Minibinder mutations against bacterial glutamyl-tRNA amidotransferase

The target was a bacterial glutamyl-tRNA amidotransferase.

Target sequence: MSLNEKLSEDLKASMKAKDETKTAVIRQIKTAVMNAEIKLKKEMTDDDIVSVIFSLSKAHNESIESFTKGNRPELAEKEKQELEIIMGYLPKQLTDDELREIVKETITAVNAQSAKEMGKVMGAVMPKVKGRADGTKIGVIVKEFLK

Starting binder: SKEEKKILEKLKKVMQKLNYLKEGLEVIEDDVPEDKELSKEIKEIKKEFEKFGKELNKAFNSGSLSSSKLKKLLKKNKKAFKIAQKLVKEHFNQ

Computed backbone of the complex, before any changes:
Amino acid sequence: MSLNEKLSEDLKASMKAKDETKTAVIRQIKTAVMNAEIKLKKEMTDDDIVSVIFSLSKAHNESIESFTKGNRPELAEKEKQELEIIMGYLPKQLTDDELREIVKETITAVNAQSAKEMGKVMGAVMPKVKGRADGTKIGVIVKEFLK
Amino acid sequence: SKEEKKILEKLKKVMQKLNYLKEGLEVIEDDVPEDKELSKEIKEIKKEFEKFGKELNKAFNSGSLSSSKLKKLLKKNKKAFKIAQKLVKEHFNQ
Repeated sequence: MSLNEKLSEDLKASMKAKDETKTAVIRQIKTAVMNAEIKLKKEMTDDDIVSVIFSLSKAHNESIESFTKGNRPELAEKEKQELEIIMGYLPKQLTDDELREIVKETITAVNAQSAKEMGKVMGAVMPKVKGRADGTKIGVIVKEFLK
Repeated sequence: SKEEKKILEKLKKVMQKLNYLKEGLEVIEDDVPEDKELSKEIKEIKKEFEKFGKELNKAFNSGSLSSSKLKKLLKKNKKAFKIAQKLVKEHFNQ
């Protein structure tokens, strides 16, 4: 069963159950996927949909931080509830240690030795961690290994 | 361009509304399968929505979608949208 089919089935189920939070989250996901399809003029694969969902999870985390700093804990809690549902559609996320090991192995595999080769390393790492780690975090870790 | 970005945003909004209504109609079909007249009406509306969505995508992908053409296509499908909106609102109290 494709991720698109799972999202559609879960949407129908959540609407029937009157689960307003889950219905809203699944609609947010499906809208983001539709917008990407229109913009890219392509049919979305499961990997494409995972990328969209991951971007939404990052945006929700940023909102949680903003609402917490702004002393709006009720809004932060709502975002956390939505984030929990979003994360249920993503593959298991990499820990920092797991990500560092993948980066280290990749640097060795492509024989990168300096920051000048940052792009080479990033190009080799990103396919291995798609949907499981933040690209900004990956970049920081790669710079730590490359002088 | 500025005009292309404006058409894209209108297209996204129209497609979002279309999908919202289709999703609601599908739940109604599942909830009241014994109502054959309603099921037939929903099936016809879904057919019209599918055709409309395909026309929009074709026009957009070919670069021929304008605000004027979008408005004409919306007017052509106005009755189906109105009926779908009424059905969904009554079923979900929205």

All structures and outcomes were computed rather than measured, with each effect judged by comparing predicted interfaces.

The first mutant of the binder carried K12I, G24D and D31E. Lys12 had rested against target Asn35, while Gly24 and Asp31 had only grazed target Met15 and Lys16, respectively. Predicted binding was stronger, and this mutant became the parent. Ile12 and Glu31 kept similar contacts, but Asp24 formed a salt bridge with target Arg27, a plausible source of the gain. Binder Leu8 also reached target Lys39, and binder Gln16 and Tyr20 gained hydrogen bonds.

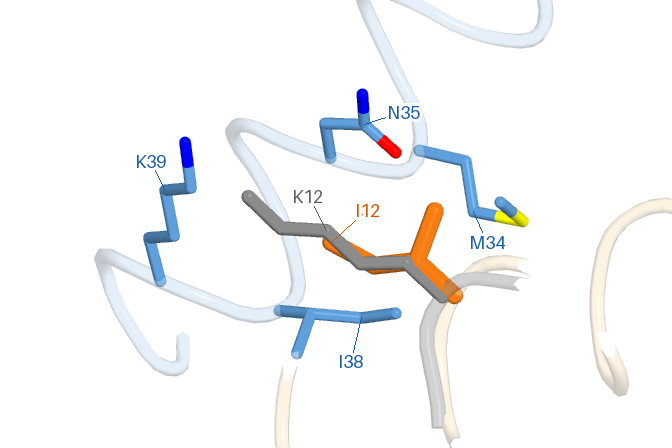
K12I beside target Met34, Asn35, Ile38 and Lys39, with the old side chain gray, the new one orange and target residues blue. Here and below, any dashes link polar atoms that lie close in one sampled model; some don't hold up in repeat predictions, and the text doesn't count them.

L8P, Y20E, D24E and F60Y came next. Leu8 had touched target Lys39, Tyr20 and Asp24 target Arg27, and Phe60 target Ile38 and Lys41. The mutant ranked lower. Glu24 kept the salt bridge and Tyr60 hydrogen-bonded to the backbone of target Ile38, but Glu20 lost a backbone hydrogen bond with target Arg27. Pro8 made little contact and may have disturbed the binder's first helix.

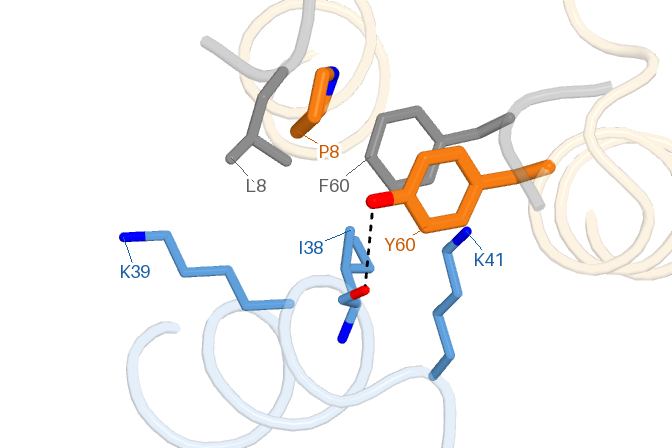
F60Y and L8P with target Ile38, Lys39 and Lys41.

Another mutant combined Q16M, E26D, D30N and E31L. Gln16 had hydrogen-bonded to target Thr31, and Asp30 had formed salt bridges with target Lys12 and Lys16, which binder Glu26 and Glu31 only brushed. Predicted binding was far weaker. No reliable complex emerged, though removing negative charge beside two lysines was a likely cause.

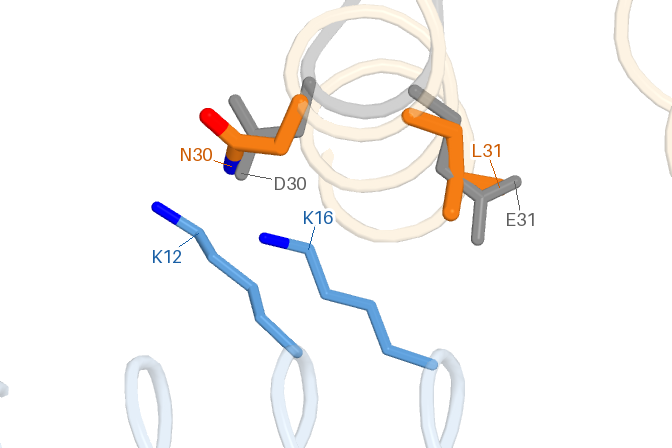
D30N and E31L with target Lys12 and Lys16.

Q16V, V27I and N57I replaced the glutamine bonded to target Thr31, the valine against target Lys12 and Met15, and an asparagine skimming target Ile38. The ranking hardly moved, and the parent was retained. Val16 and Ile57 lay against the same partners, and Ile27 additionally reached target Lys16. Extra nonpolar contact may have offset the lost hydrogen bond.

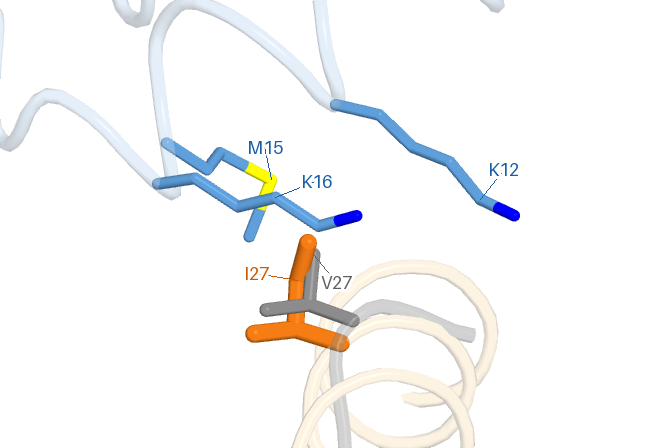
V27I with target Lys12, Met15 and Lys16.

I12M, M15R, D24E and F60M were tried together. Ile12 had contacted target Asn35, Met15 target Met34, Asp24 target Arg27, and Phe60 target Ile38 and Lys41. Predicted binding weakened. Met12 reached further and Glu24 kept the salt bridge, but binder positions 60 and 61 lost target Lys41. Arg15 still met target Met34, probably a poor neighbor for a charged group.

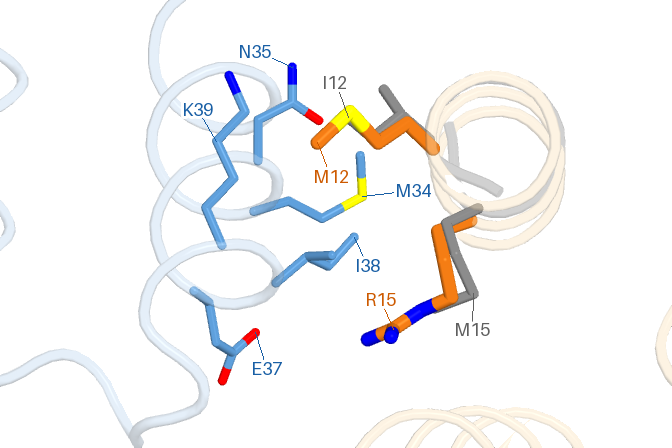
I12M and M15R with target Met34, Asn35, Glu37, Ile38 and Lys39.

The next set was I7V, I12M, E31D and S64D. Ile12 had touched target Asn35 and Glu31 had grazed target Lys16, while Ile7 and Ser64 had no consistent partner. Predicted binding was essentially unchanged, and the parent stayed. Met12 added contact with target Lys39, and the other new residues made no lasting contacts, which probably explained their tolerance.

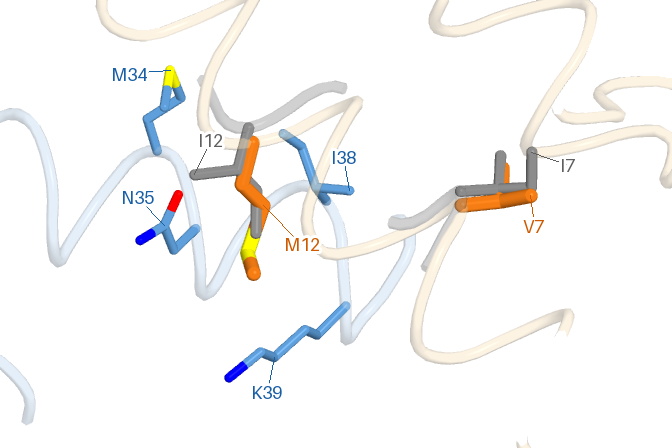
I12M and I7V with target Met34, Asn35, Ile38 and Lys39.

I12A, Y20M, D24N and F60I altered the isoleucine on target Asn35, the tyrosine and aspartate on target Arg27, and the phenylalanine on target Ile38 and Lys41. This mutant ranked far lower. Ala12, Met20 and Ile60 scarcely reached the target, and Asn24 offered a hydrogen bond in place of the salt bridge. The interface seemed to have loosened in several places at once.

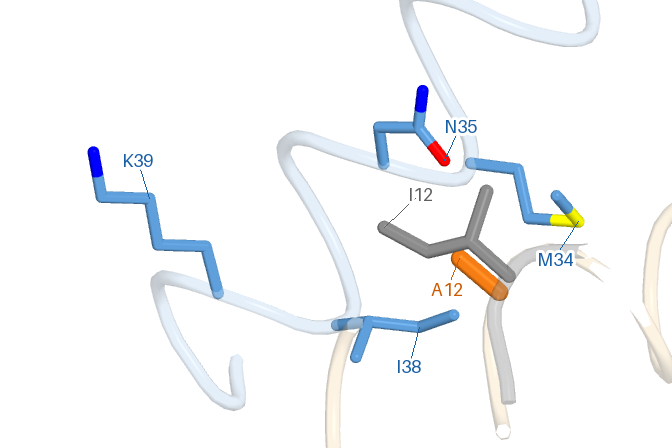
I12A with target Met34, Asn35, Ile38 and Lys39.

L11Y, Y20A and E23P followed. Binder Leu11 had lain against target Ile38 and Tyr20 against target Arg27, while Glu23 had paired with that arginine and touched target Leu11. Predicted binding was much weaker. Tyr11 kept its contact, but Ala20 hardly reached the arginine and Pro23 lost the salt bridge. Proline, lacking a backbone amide hydrogen, may also have distorted the helix.

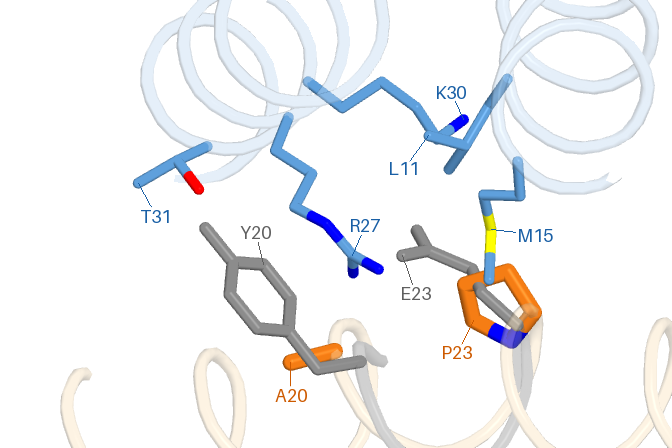
E23P and Y20A with target Leu11, Met15, Arg27, Lys30 and Thr31.

Q16L, E23M and E31A exchanged polar residues for nonpolar ones. Gln16 had bonded to target Thr31, Glu23 had engaged target Leu11 and Arg27, and Glu31 had brushed target Lys16. The result ranked far below the parent. Its placement was uncertain, but methionine cannot form a salt bridge, making the loss of binder Glu23 a reasonable suspect.

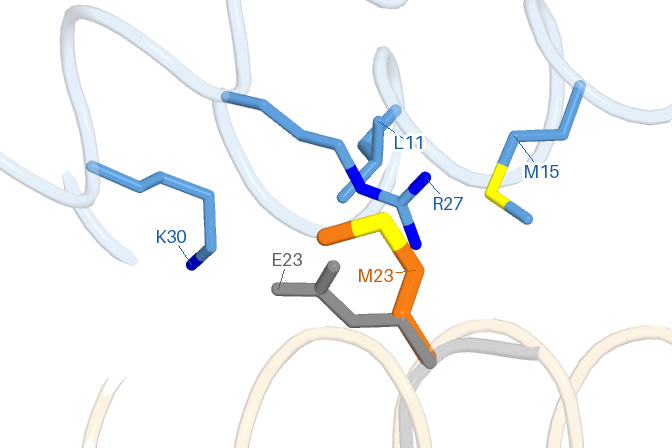
E23M, laid onto the parent's pose, with target Leu11, Met15, Arg27 and Lys30.

Y20L, V27M and E31Q were then combined. Tyr20 had rested on target Arg27, Val27 on target Lys12 and Met15, and Glu31 lightly on target Lys16. Predicted binding fell sharply. With no dependable pose, contacts could not explain why. Leucine may have been a poor substitute for the flat ring, or methionine too long for the valine's site.

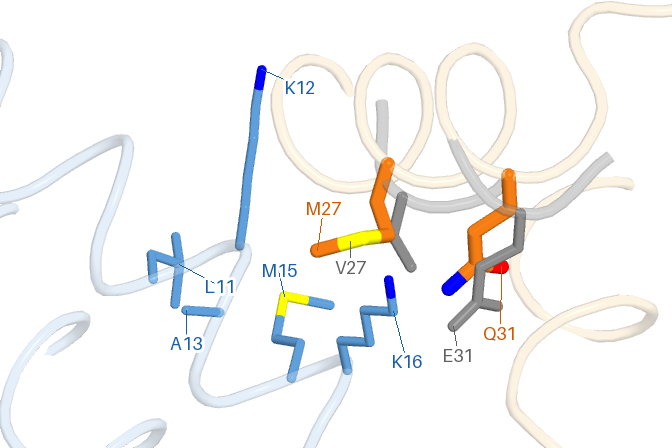
V27M and E31Q with target Leu11, Lys12, Ala13, Met15 and Lys16.

L8V, E23I, V27Y and F60Q spanned the interface. Leu8 had met target Lys39, Glu23 target Leu11 and Arg27, Val27 target Lys12 and Met15, and Phe60 target Ile38 and Lys41. The mutant ranked much lower and could not be placed reliably. A lost charge at binder position 23 and crowding at 27 were both plausible causes.

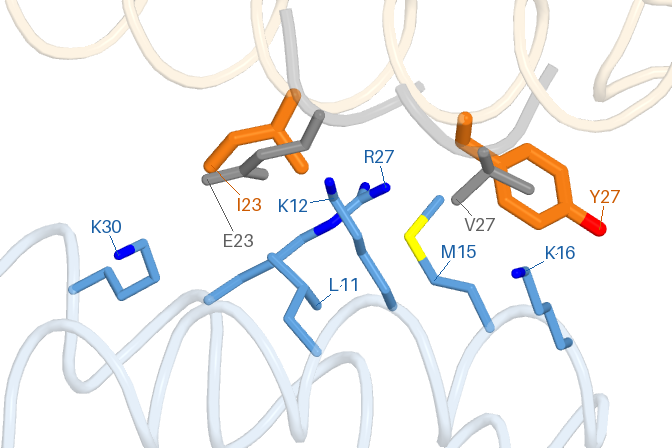
E23I and V27Y with target Leu11, Lys12, Met15, Lys16, Arg27 and Lys30.

Q16F, N57L and N61E changed the glutamine bonded to target Thr31, the asparagine grazing target Ile38 and the asparagine against target Lys41. Predicted binding was weaker. Leu57 and Glu61 contacted the same partners. Phe16 spread over target Thr31, Met34 and Asn35 without the hydrogen bond, while binder Leu11 lost target Ile38, suggesting that the ring had shifted nearby packing.

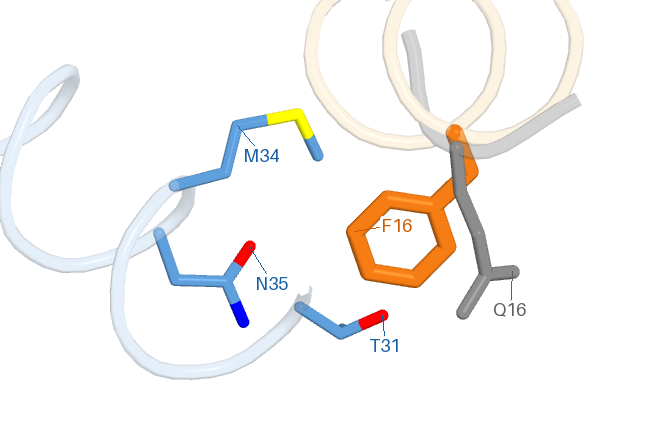
Q16F with target Thr31, Met34 and Asn35.

Another mutant carried Q16T, E23W and N57F. Gln16 had engaged target Thr31, Glu23 target Leu11 and Arg27, and Asn57, faintly, target Ile38. It ranked lower. Trp23 covered target Leu11, Arg27 and Lys30, and Phe57 leaned on target Ile38, but Thr16 made little contact. Added bulk apparently did not repay the lost salt bridge and the hydrogen bonds lost at binder positions 16 and 20.

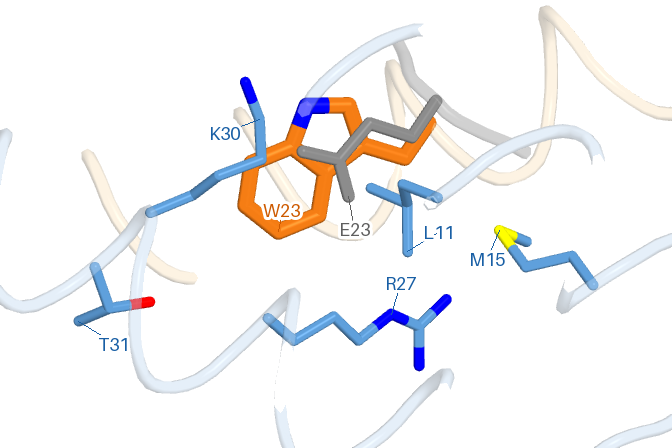
E23W with target Leu11, Met15, Arg27, Lys30 and Thr31.

I12K, D24K and N61D replaced residues that had contacted target Asn35, Arg27 and Lys41, respectively. Predicted binding was far weaker, with no trustworthy pose. The starting binder had accommodated Lys12, so repulsion between binder Lys24 and target Arg27 seemed a likelier explanation.

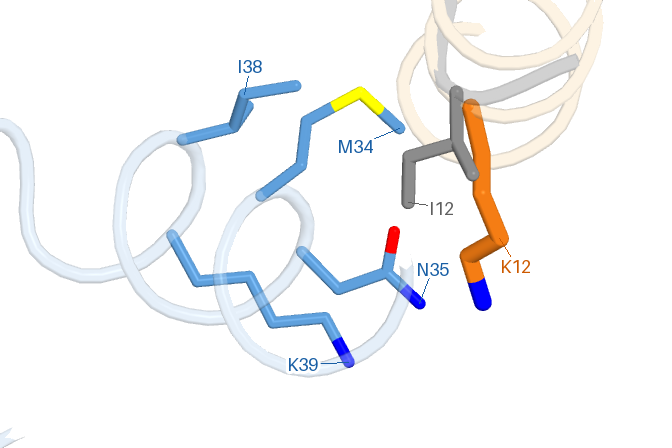
I12K, laid onto the parent's pose, with target Met34, Asn35, Ile38 and Lys39.

I12Q, Y20F, F60N and N61R were made together. Ile12 had touched target Asn35, Tyr20 target Arg27, Phe60 target Ile38 and Lys41, and Asn61 that same lysine. The mutant ranked higher and became the parent. Gln12 and Asn60 hydrogen-bonded to the backbone of target Asn35 and Ile38, respectively, and Arg61 formed salt bridges with target Glu37 and Glu43. Phe20 preserved the tyrosine's contacts. The new polar pairings probably helped, although none was tested alone.

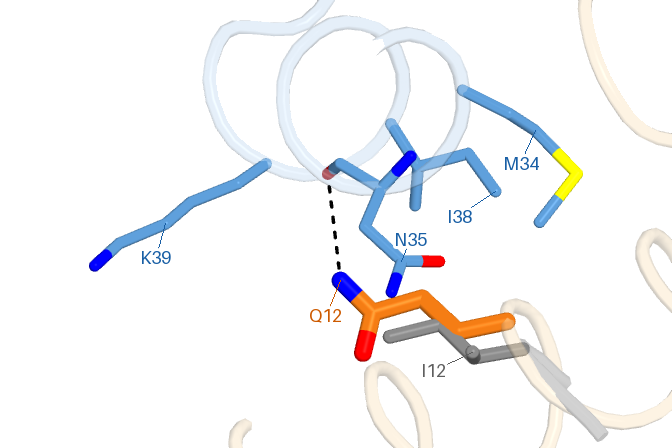
I12Q with target Met34, Asn35, Ile38 and Lys39.

That mutant was the best overall, with a confidently predicted interface. It ranked far above the starting binder, from which it differed by K12Q, Y20F, G24D, D31E, F60N and N61R.

Final binder: SKEEKKILEKLQKVMQKLNFLKEDLEVIEDEVPEDKELSKEIKEIKKEFEKFGKELNKANRSGSLSSSKLKKLLKKNKKAFKIAQKLVKEHFNQ

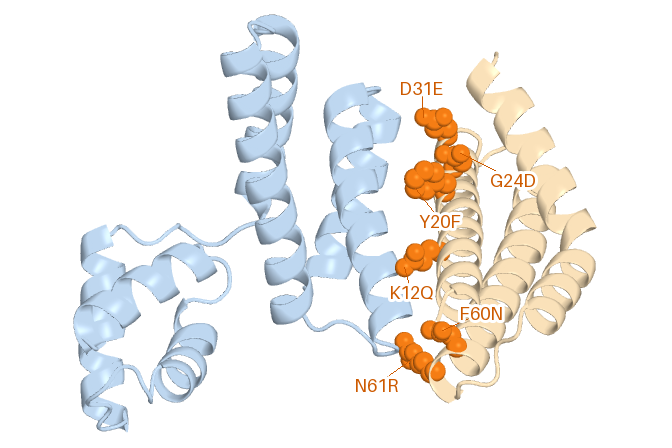
The whole final complex, with the target pale blue, the binder pale orange and side chains that differ from the start as orange spheres.

Because mutations always came in groups, preferences at single positions remained inferences. The predictions favored a binder helix presenting acids to the target's basic residues: Glu23 and Asp24 to target Arg27, and Asp30 to target Lys12 and Lys16. They also favored an aromatic ring at binder position 20 against that arginine, and valine or isoleucine at 27 against target Met15. Binder Leu8, Leu11 and Met15 supplied nonpolar cover around target Met34 and Ile38.

Around that patch, the preferred design used Gln12 and Asn60 to bond to the target's backbone, Gln16 to bond to target Thr31, and Arg61 to pair with target Glu37 and Glu43. Binder positions 7, 31, 57 and 64 appeared more forgiving. The predictions disfavored designs with proline in the first helix, neutral or positive replacements for the salt-bridging acids, a nonaromatic residue at 20, a long or bulky one at 27, or arginine at 15.